Interviewer: How does a small helical protein get a grip on a surface made largely of loops, where cysteines and hydrophobic side chains lie among charged groups?

Designer: It has to cover the nonpolar patches while leaving the nearby charges and backbone groups with suitable partners. The target here is a transcription factor zinc-finger domain-containing protein from Gimesia, possibly just one domain of it, and the binder is an 84-residue minibinder. Every structure and binding outcome we discuss is computed, and none comes from measurement.

Interviewer: The target sequence is: MFYYIEELCPICRTGLIGFRMCSDNKTIALLCDECGSVWLNFEEISVESALFPESPEYYVEQLQSSLALSTGAKWATKDEIDTAGFTNLIAGESDSISD

The starting binder, our first reference, is: NVLDIIPEVFILAKKILKKLLEKYGKSELTDDVLNKIKNFALNLFKRKVKEIEEEITEEVEKAKKILERALDRVFEKLKRRINQ

Predicted structure:
Amino acid sequence: MFYYIEELCPICRTGLIGFRMCSDNKTIALLCDECGSVWLNFEEISVESALFPESPEYYVEQLQSSLALSTGAKWATKDEIDTAGFTNLIAGESDSISD
Amino acid sequence: NVLDIIPEVFILAKKILKKLLEKYGKSELTDDVLNKIKNFALNLFKRKVKEIEEEITEEVEKAKKILERALDRVFEKLKRRINQ
Repeated sequence: MFYYIEELCPICRTGLIGFRMCSDNKTIALLCDECGSVWLNFEEISVESALFPESPEYYVEQLQSSLALSTGAKWATKDEIDTAGFTNLIAGESDSISD
Repeated sequence: NVLDIIPEVFILAKKILKKLLEKYGKSELTDDVLNKIKNFALNLFKRKVKEIEEEITEEVEKAKKILERALDRVFEKLKRRINQ
């Protein structure tokens, strides 16, 4: 289960963009559940601002942290999103889990 | 724009995967079949790029890599579900 924002992924146009707790267990980034595109600026969800970290770790240099499940990253919990101050950006939740 | 082709091809590739899964089941979605779907999608991407006659080869290669990575993620997640 993950929480997502109102904007649909502009890269694949089908994916929900979820709150991802990175491998540092501190930073929350935005991750498309389907195509894996990443955004760091929660106010600019565009094709131009998207990052495309590579497998298998999905490392993001700007964060010095990884988004892959195998590195300890996970979908952020409601409490983690609230603590980070992003509660107002939550548009819904999905029970679809494959990661 | 070349990047606008990505969602068109990605959606089609996912529809093909869904139809194959519905018709033949998980046992027929071997690595060979998944690679054939990926190659079909990448070739379709190339054909659609030619229709707009883009001259920026670096931008085309970047868009192709984005599409390929997106497909690899879909297949990786599917394989995880099949193996669980």

What does P7L/R80K do?

Designer: It is expected to reduce affinity sharply. The binder's Pro7, in helix 1, rests against target Cys12 and Arg13, while its Arg80, in helix 3, only grazes the target. The variant has no reliable predicted pose. Proline's compact ring may suit that loop, but either change could be responsible.

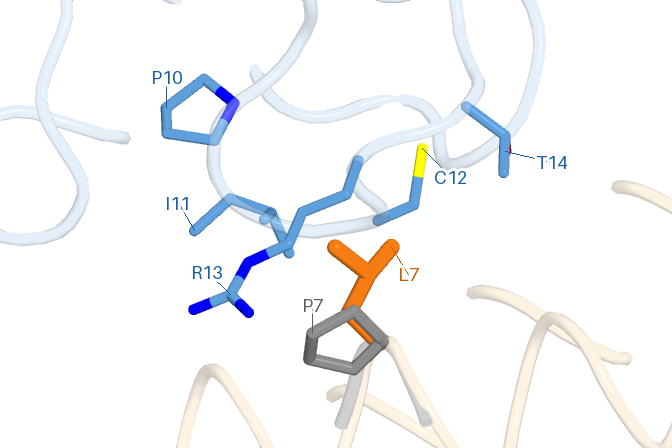
P7L, overlaid on the earlier pose near target Cys12 and Arg13, with the old side chain gray, the new one orange and target residues blue. Dashes in these pictures mark polar contacts in a single prediction; the text follows the consensus of the predictions, so the two can differ.

Interviewer: What about A70M?

Designer: This change is expected to enhance affinity. In binder helix 3, Ala70 reaches only target Cys35, whereas methionine also reaches Ile11 and Cys12. Its long, flexible, nonpolar side chain probably fills space that alanine leaves empty. Although binder Arg73 loses a hydrogen bond to the backbone of target Asp33, this variant becomes the reference.

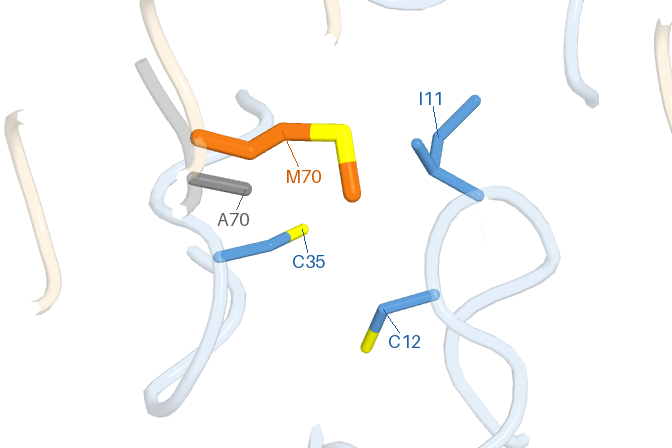
A70M beside target Ile11, Cys12 and Cys35.

Interviewer: And F10A?

Designer: A large loss of affinity is expected. The binder's Phe10, in helix 1, covers target Cys12 and Cys35, and with alanine there the complex cannot be modelled with confidence. This lone change suggests that the ring supplies essential packing over the cysteines.

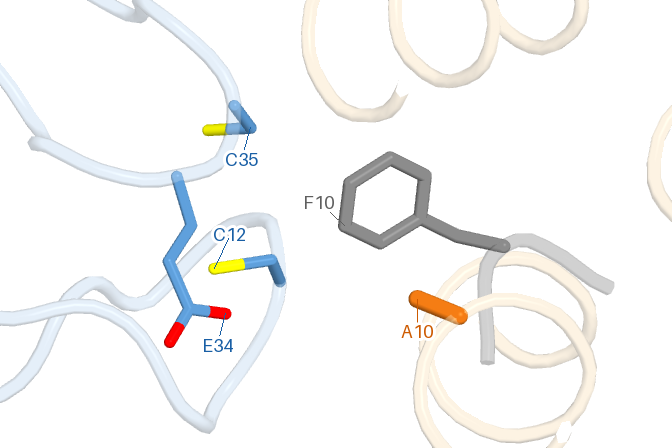
F10A near target Cys12, Glu34 and Cys35.

Interviewer: How does F10W/K14E fare?

Designer: It too is expected to reduce affinity greatly, and no dependable pose emerges. Tryptophan may be too bulky for the place Phe10 occupies. Meanwhile, binder Lys14 forms a salt bridge with target Glu34, so glutamate could turn attraction into repulsion. The two effects cannot be separated.

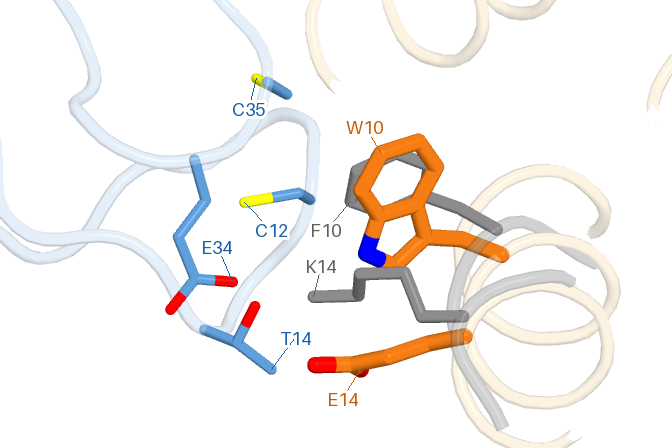
F10W/K14E, overlaid on the earlier pose by target Cys12, Thr14, Glu34 and Cys35.

Interviewer: What happens with D4G?

Designer: Expected affinity drops steeply. Asp4, early in binder helix 1, pairs with target Arg13, and the glycine variant has no convincing placement. Glycine removes the charge and tends to loosen helices, either of which might matter.

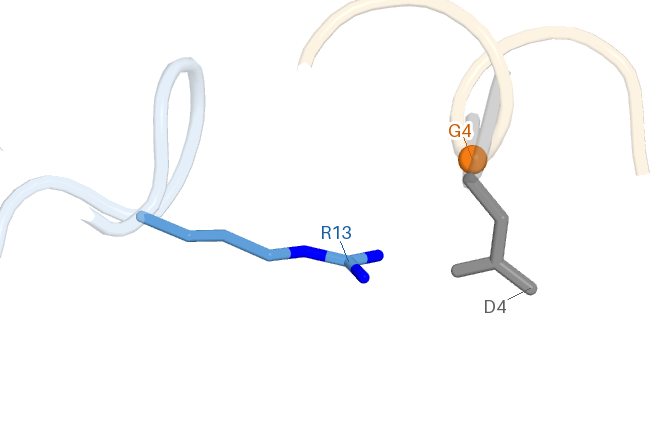
D4G next to target Arg13.

Interviewer: And L3F/R80E?

Designer: The pair is expected to reduce affinity. Binder Phe3 touches target Val47 just as leucine does. Binder Arg80, however, now lies against target Leu69 and Asp99 in the reference, and glutamate puts a negative charge beside that aspartate. Binder Arg73 also ends up near target Arg20. Repulsion is a plausible cause, though the phenylalanine may contribute.

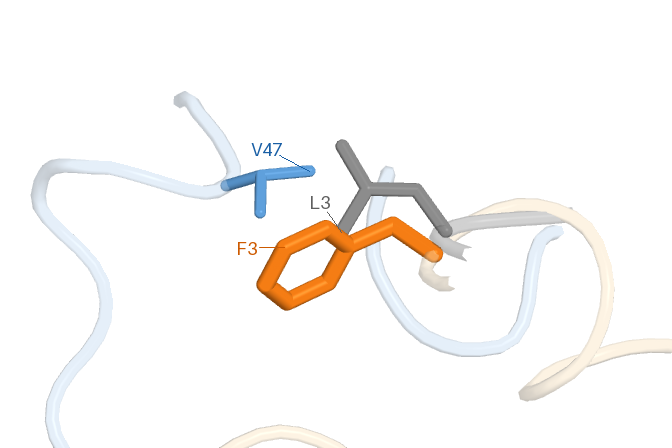
L3F beside target Val47.

Interviewer: What comes of K14A/V74N?

Designer: This variant is expected to reduce affinity severely, and its pose is uncertain. Alanine cannot keep binder Lys14's salt bridge to target Glu34. Binder Val74 hardly meets that glutamate, but asparagine is a poor helix former and might disturb helix 3. Neither change can be blamed alone.

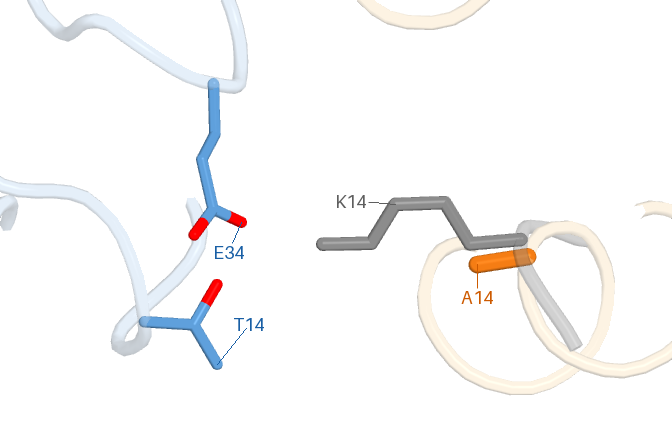
K14A, overlaid on the earlier pose near target Thr14 and Glu34.

Interviewer: What about R69N/R73W?

Designer: Together they are expected to enhance affinity. Binder Arg73 lies over target Cys35 and Gly36 and pairs with Asp99. Tryptophan gives up that salt bridge but spreads across target Leu31, Glu34, Cys35, Gly36 and Tyr58, with hydrogen bonds to the Asp33 backbone and, through its own backbone, to Tyr58. A broad ring with an NH donor seems well suited to this partly polar patch.

Binder Asn69 keeps arginine's hydrogen bond to the target's Phe52 backbone but loses its packing on Phe52 and Glu54. The salt bridge to Glu54 passes to binder Lys65, and binder Leu3 slips off target Val47. The credit belongs to the pair, and both enter the reference.

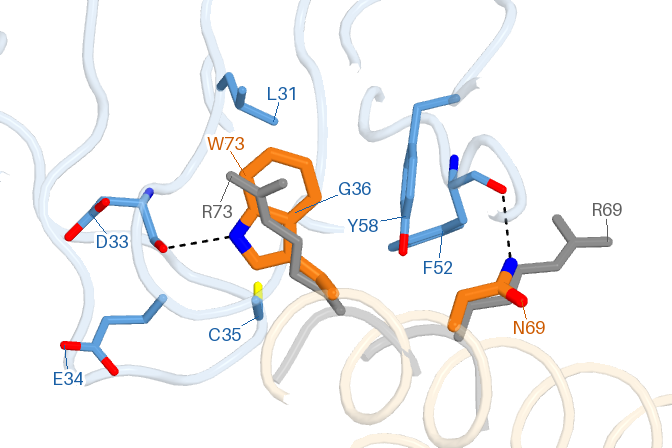
R69N/R73W among target Leu31, Asp33, Cys35, Gly36, Phe52 and Tyr58.

Interviewer: And D72V/E76D?

Designer: A gain in affinity is expected. In binder helix 3, Glu76 has no stable partner, whereas the shorter aspartate hydrogen-bonds to target Ser55 and Tyr58 and sits against the tyrosine. Binder Val72 only brushes those residues, where Asp72 rests on Ser55. Perhaps the pair leaves a carboxylate better placed for the hydroxyls.

Binder Leu3 regains target Val47, while binder Lys65 loses its packing on target Glu54 and binder Trp73 its backbone bond to target Tyr58. This is the new reference.

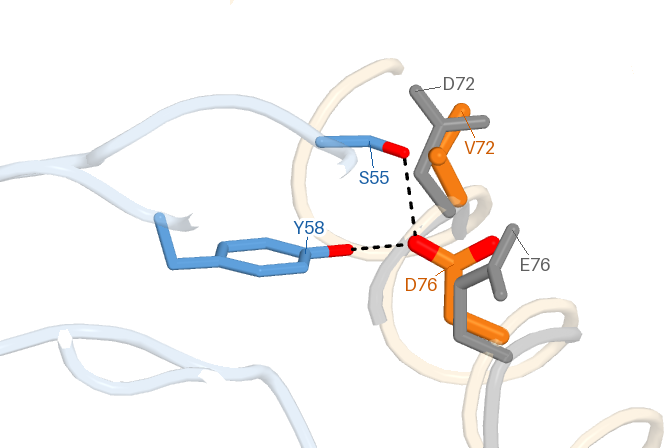
D72V/E76D beside target Ser55 and Tyr58.

Interviewer: What does F40W do?

Designer: It is expected to leave affinity about the same. Position 40 is in binder helix 2, where neither ring makes lasting contact with the target. The reference keeps phenylalanine.

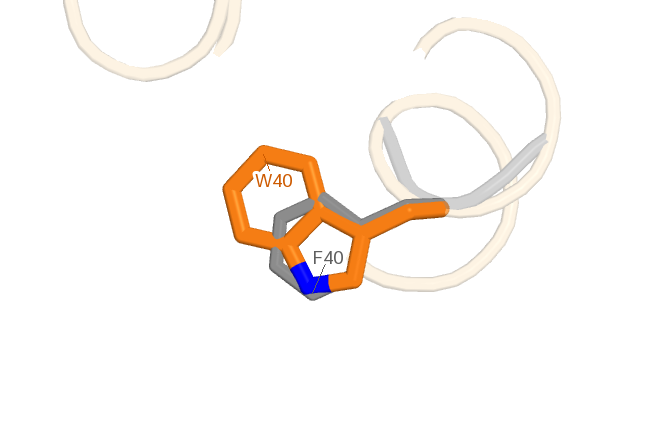
F40W, with no target residue close enough to draw.

Interviewer: And E51K?

Designer: That is expected to reduce affinity substantially. Neither side chain at this helix 2 position engages the target steadily. Binder Asn69 gains packing on target Phe52 and binder Arg80 leaves target Leu69, which hardly explains so large a loss. The charge reversal might disturb the binder itself.

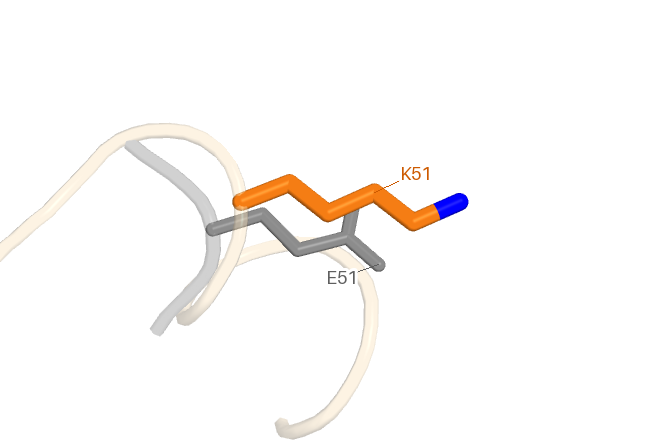
E51K, with no target residue near enough to show.

Interviewer: How about V74M?

Designer: Expected affinity is essentially unchanged. Methionine, like valine, only skims target Glu34. Binder Lys14 adds a hydrogen bond to target Thr14 without evident benefit, so the reference stays.

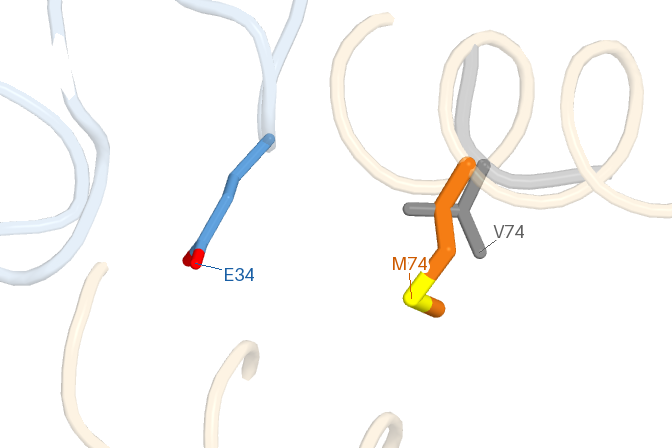
V74M near target Glu34.

Interviewer: What about F10Q?

Designer: Glutamine is expected to reduce affinity drastically. Binder Phe10 covers target Cys12, Glu34 and Cys35 in this reference, and without it no trustworthy pose is found. Taken with the alanine result, this suggests a need for a sizeable nonpolar face, which a polar chain cannot offer.

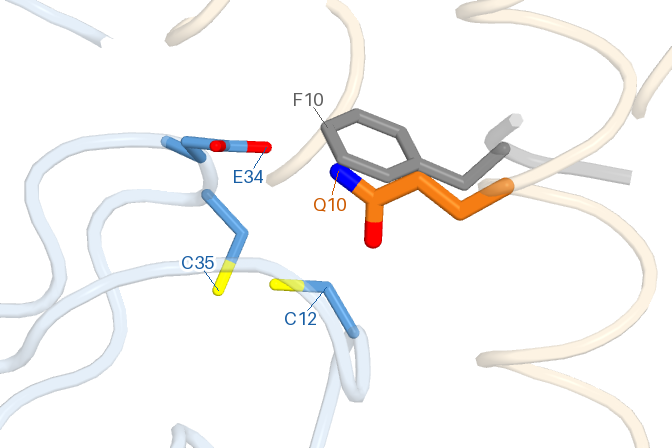
F10Q by target Cys12, Glu34 and Cys35.

Interviewer: And M70L/V74L?

Designer: Lower affinity is expected. Binder Leu70 keeps target Ile11 and Cys35 and adds Phe52, but loses methionine's contact with Cys12. Binder Leu74 stays marginal to target Glu34. Elsewhere the binder's Lys14 bonds to target Thr14 and its Lys77 pairs with target Glu34, while its Leu3 leaves target Val47. Branched leucine may lack methionine's reach, though it is not changed alone.

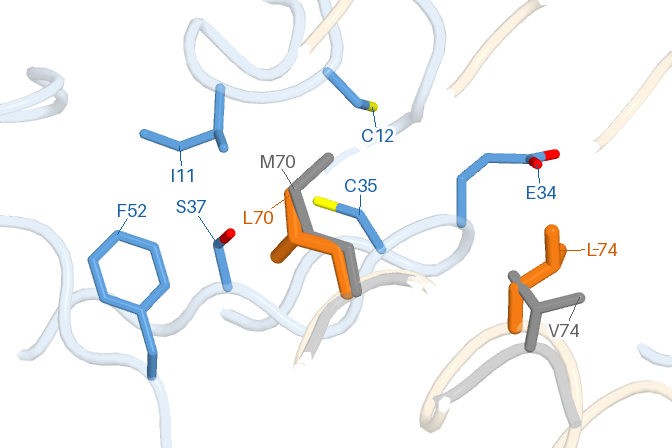
M70L/V74L among target Ile11, Cys12, Glu34, Cys35 and Phe52.

Interviewer: What happens with P7S/K65L?

Designer: It is expected to reduce affinity by a wide margin. Binder Ser7 still touches target Arg13 but trades proline's packing on Cys12 for a hydrogen bond to its backbone. In helix 3, Leu65 forfeits lysine's salt bridge to target Glu54. New contacts from the binder's Lys14 to target Thr14, and from its Trp73 and Lys77 to target Glu34, apparently cannot compensate.

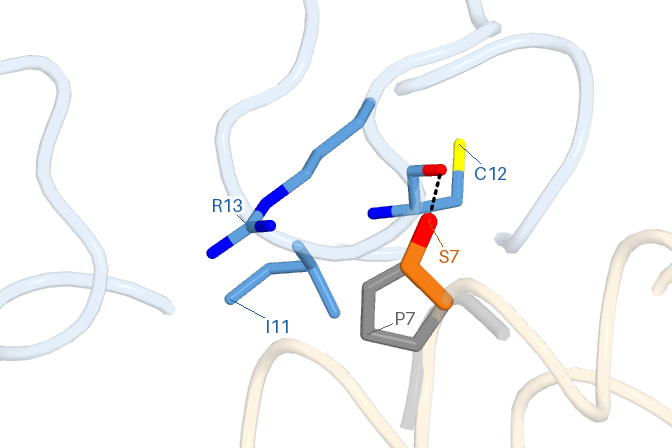
P7S beside target Ile11, Cys12 and Arg13.

Interviewer: And P7A/M70L?

Designer: These changes are expected to reduce affinity. Binder Ala7 retains only target Arg13, and binder Leu70 again exchanges target Cys12 for Phe52. Both positions thus let go of the same cysteine, a likely cost even though binder Lys14 gains its bond to target Thr14.

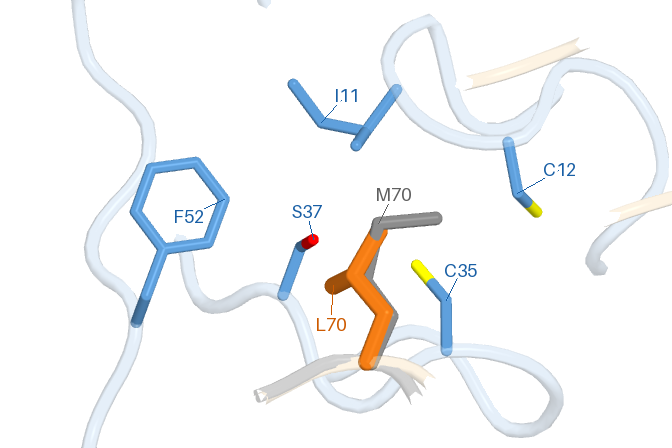
M70L near target Ile11, Cys12, Cys35 and Phe52.

Interviewer: How does L3I/E59S turn out?

Designer: Expected affinity falls a long way. Binder Ile3 still meets target Val47, and position 59 in helix 3 has no regular target partner either way. Yet the binder's Phe10 loses target Cys12 and Cys35, and its Met70 loses target Ile11. That suggests the central packing shifts, though the contacts do not show why.

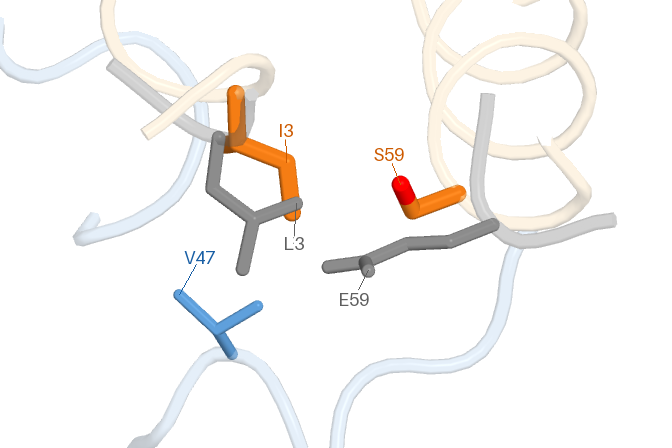
L3I/E59S, with target Val47 drawn.

Interviewer: What about K15F/M70L?

Designer: A reduction in affinity is expected. Neither lysine nor phenylalanine at binder position 15, in helix 1, holds on to the target. Binder Leu70 touches target Ile11 and Cys35 but misses Cys12, and binder Leu3 loses target Val47. The missing cysteine contact recurs in every Leu70 variant, making it a reasonable suspect.

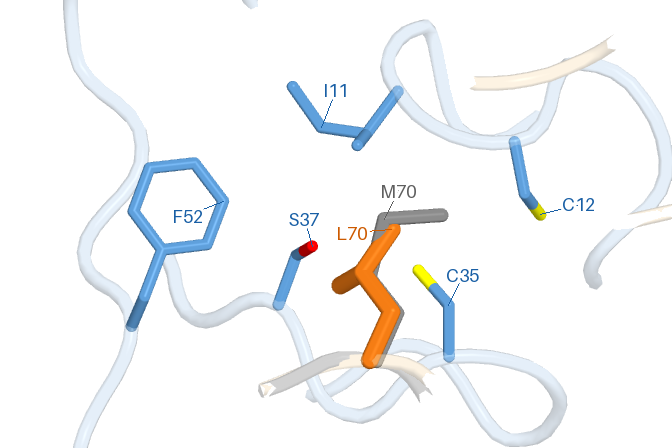
M70L with target Ile11, Cys12, Cys35 and Phe52 around it.

Interviewer: And P7F/K65S?

Designer: The combination is expected to reduce affinity heavily. Binder Phe7 preserves contact with target Cys12 and Arg13, but binder Ser65 loses the salt bridge to target Glu54, and a new one from binder Lys77 to target Glu34 does not rescue the variant. The lost bridge could be responsible, as could a poorer fit at position 7.

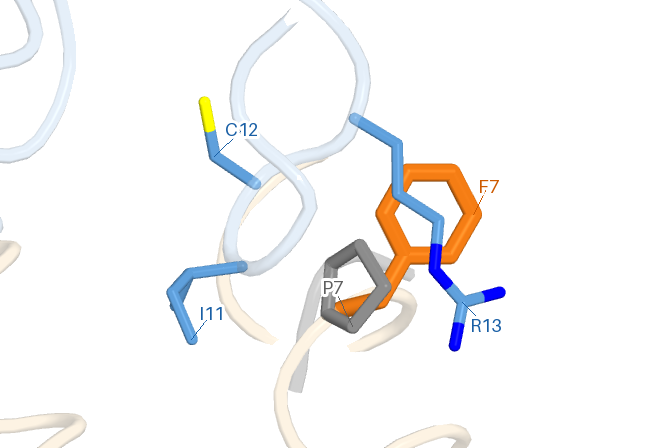
P7F beside target Ile11, Cys12 and Arg13.

Interviewer: Which design comes out best overall?

Designer: The reference carrying R69N/A70M/D72V/R73W/E76D. It has a confidently modelled interface and is expected to enhance affinity greatly over the start.

Its sequence is: NVLDIIPEVFILAKKILKKLLEKYGKSELTDDVLNKIKNFALNLFKRKVKEIEEEITEEVEKAKKILENMLVWVFDKLKRRINQ

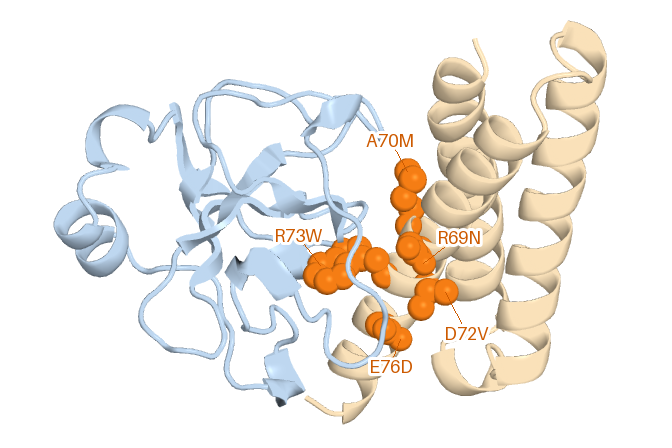
The whole final complex, with the target pale blue, the binder pale orange and side chains that differ from the start as orange spheres.

Interviewer: So what does this target want from a binder?

Designer: The predictions favor nonpolar cover for target Cys12 and Cys35, supplied by phenylalanine at binder position 10 and flexible methionine at 70, with proline at 7 alongside. They favor a broad tryptophan at binder position 73 over target Leu31, Gly36 and Tyr58, together with Asn69 bonding to the target's Phe52 backbone. They also favor binder Asp76, accompanied by Val72, as a short acceptor for target Ser55 and Tyr58.

Around that center, the preferred design matches charges: binder Asp4 to target Arg13, and binder Lys14, Lys65 and Lys77 to target Glu34, Glu54 and Asp33, respectively. Only the Asp4 pairing is probed by a lone change.

The predictions argue against small or polar residues at binder position 10, glycine at 4 and lysine at 51. Less directly, since other changes accompany them, they disfavor replacing Pro7, Lys14 or Lys65, and placing leucine at 70 or an acid at 80. Extra bulk at binder positions 40 and 74, which scarcely meet the target if at all, brings no predicted gain.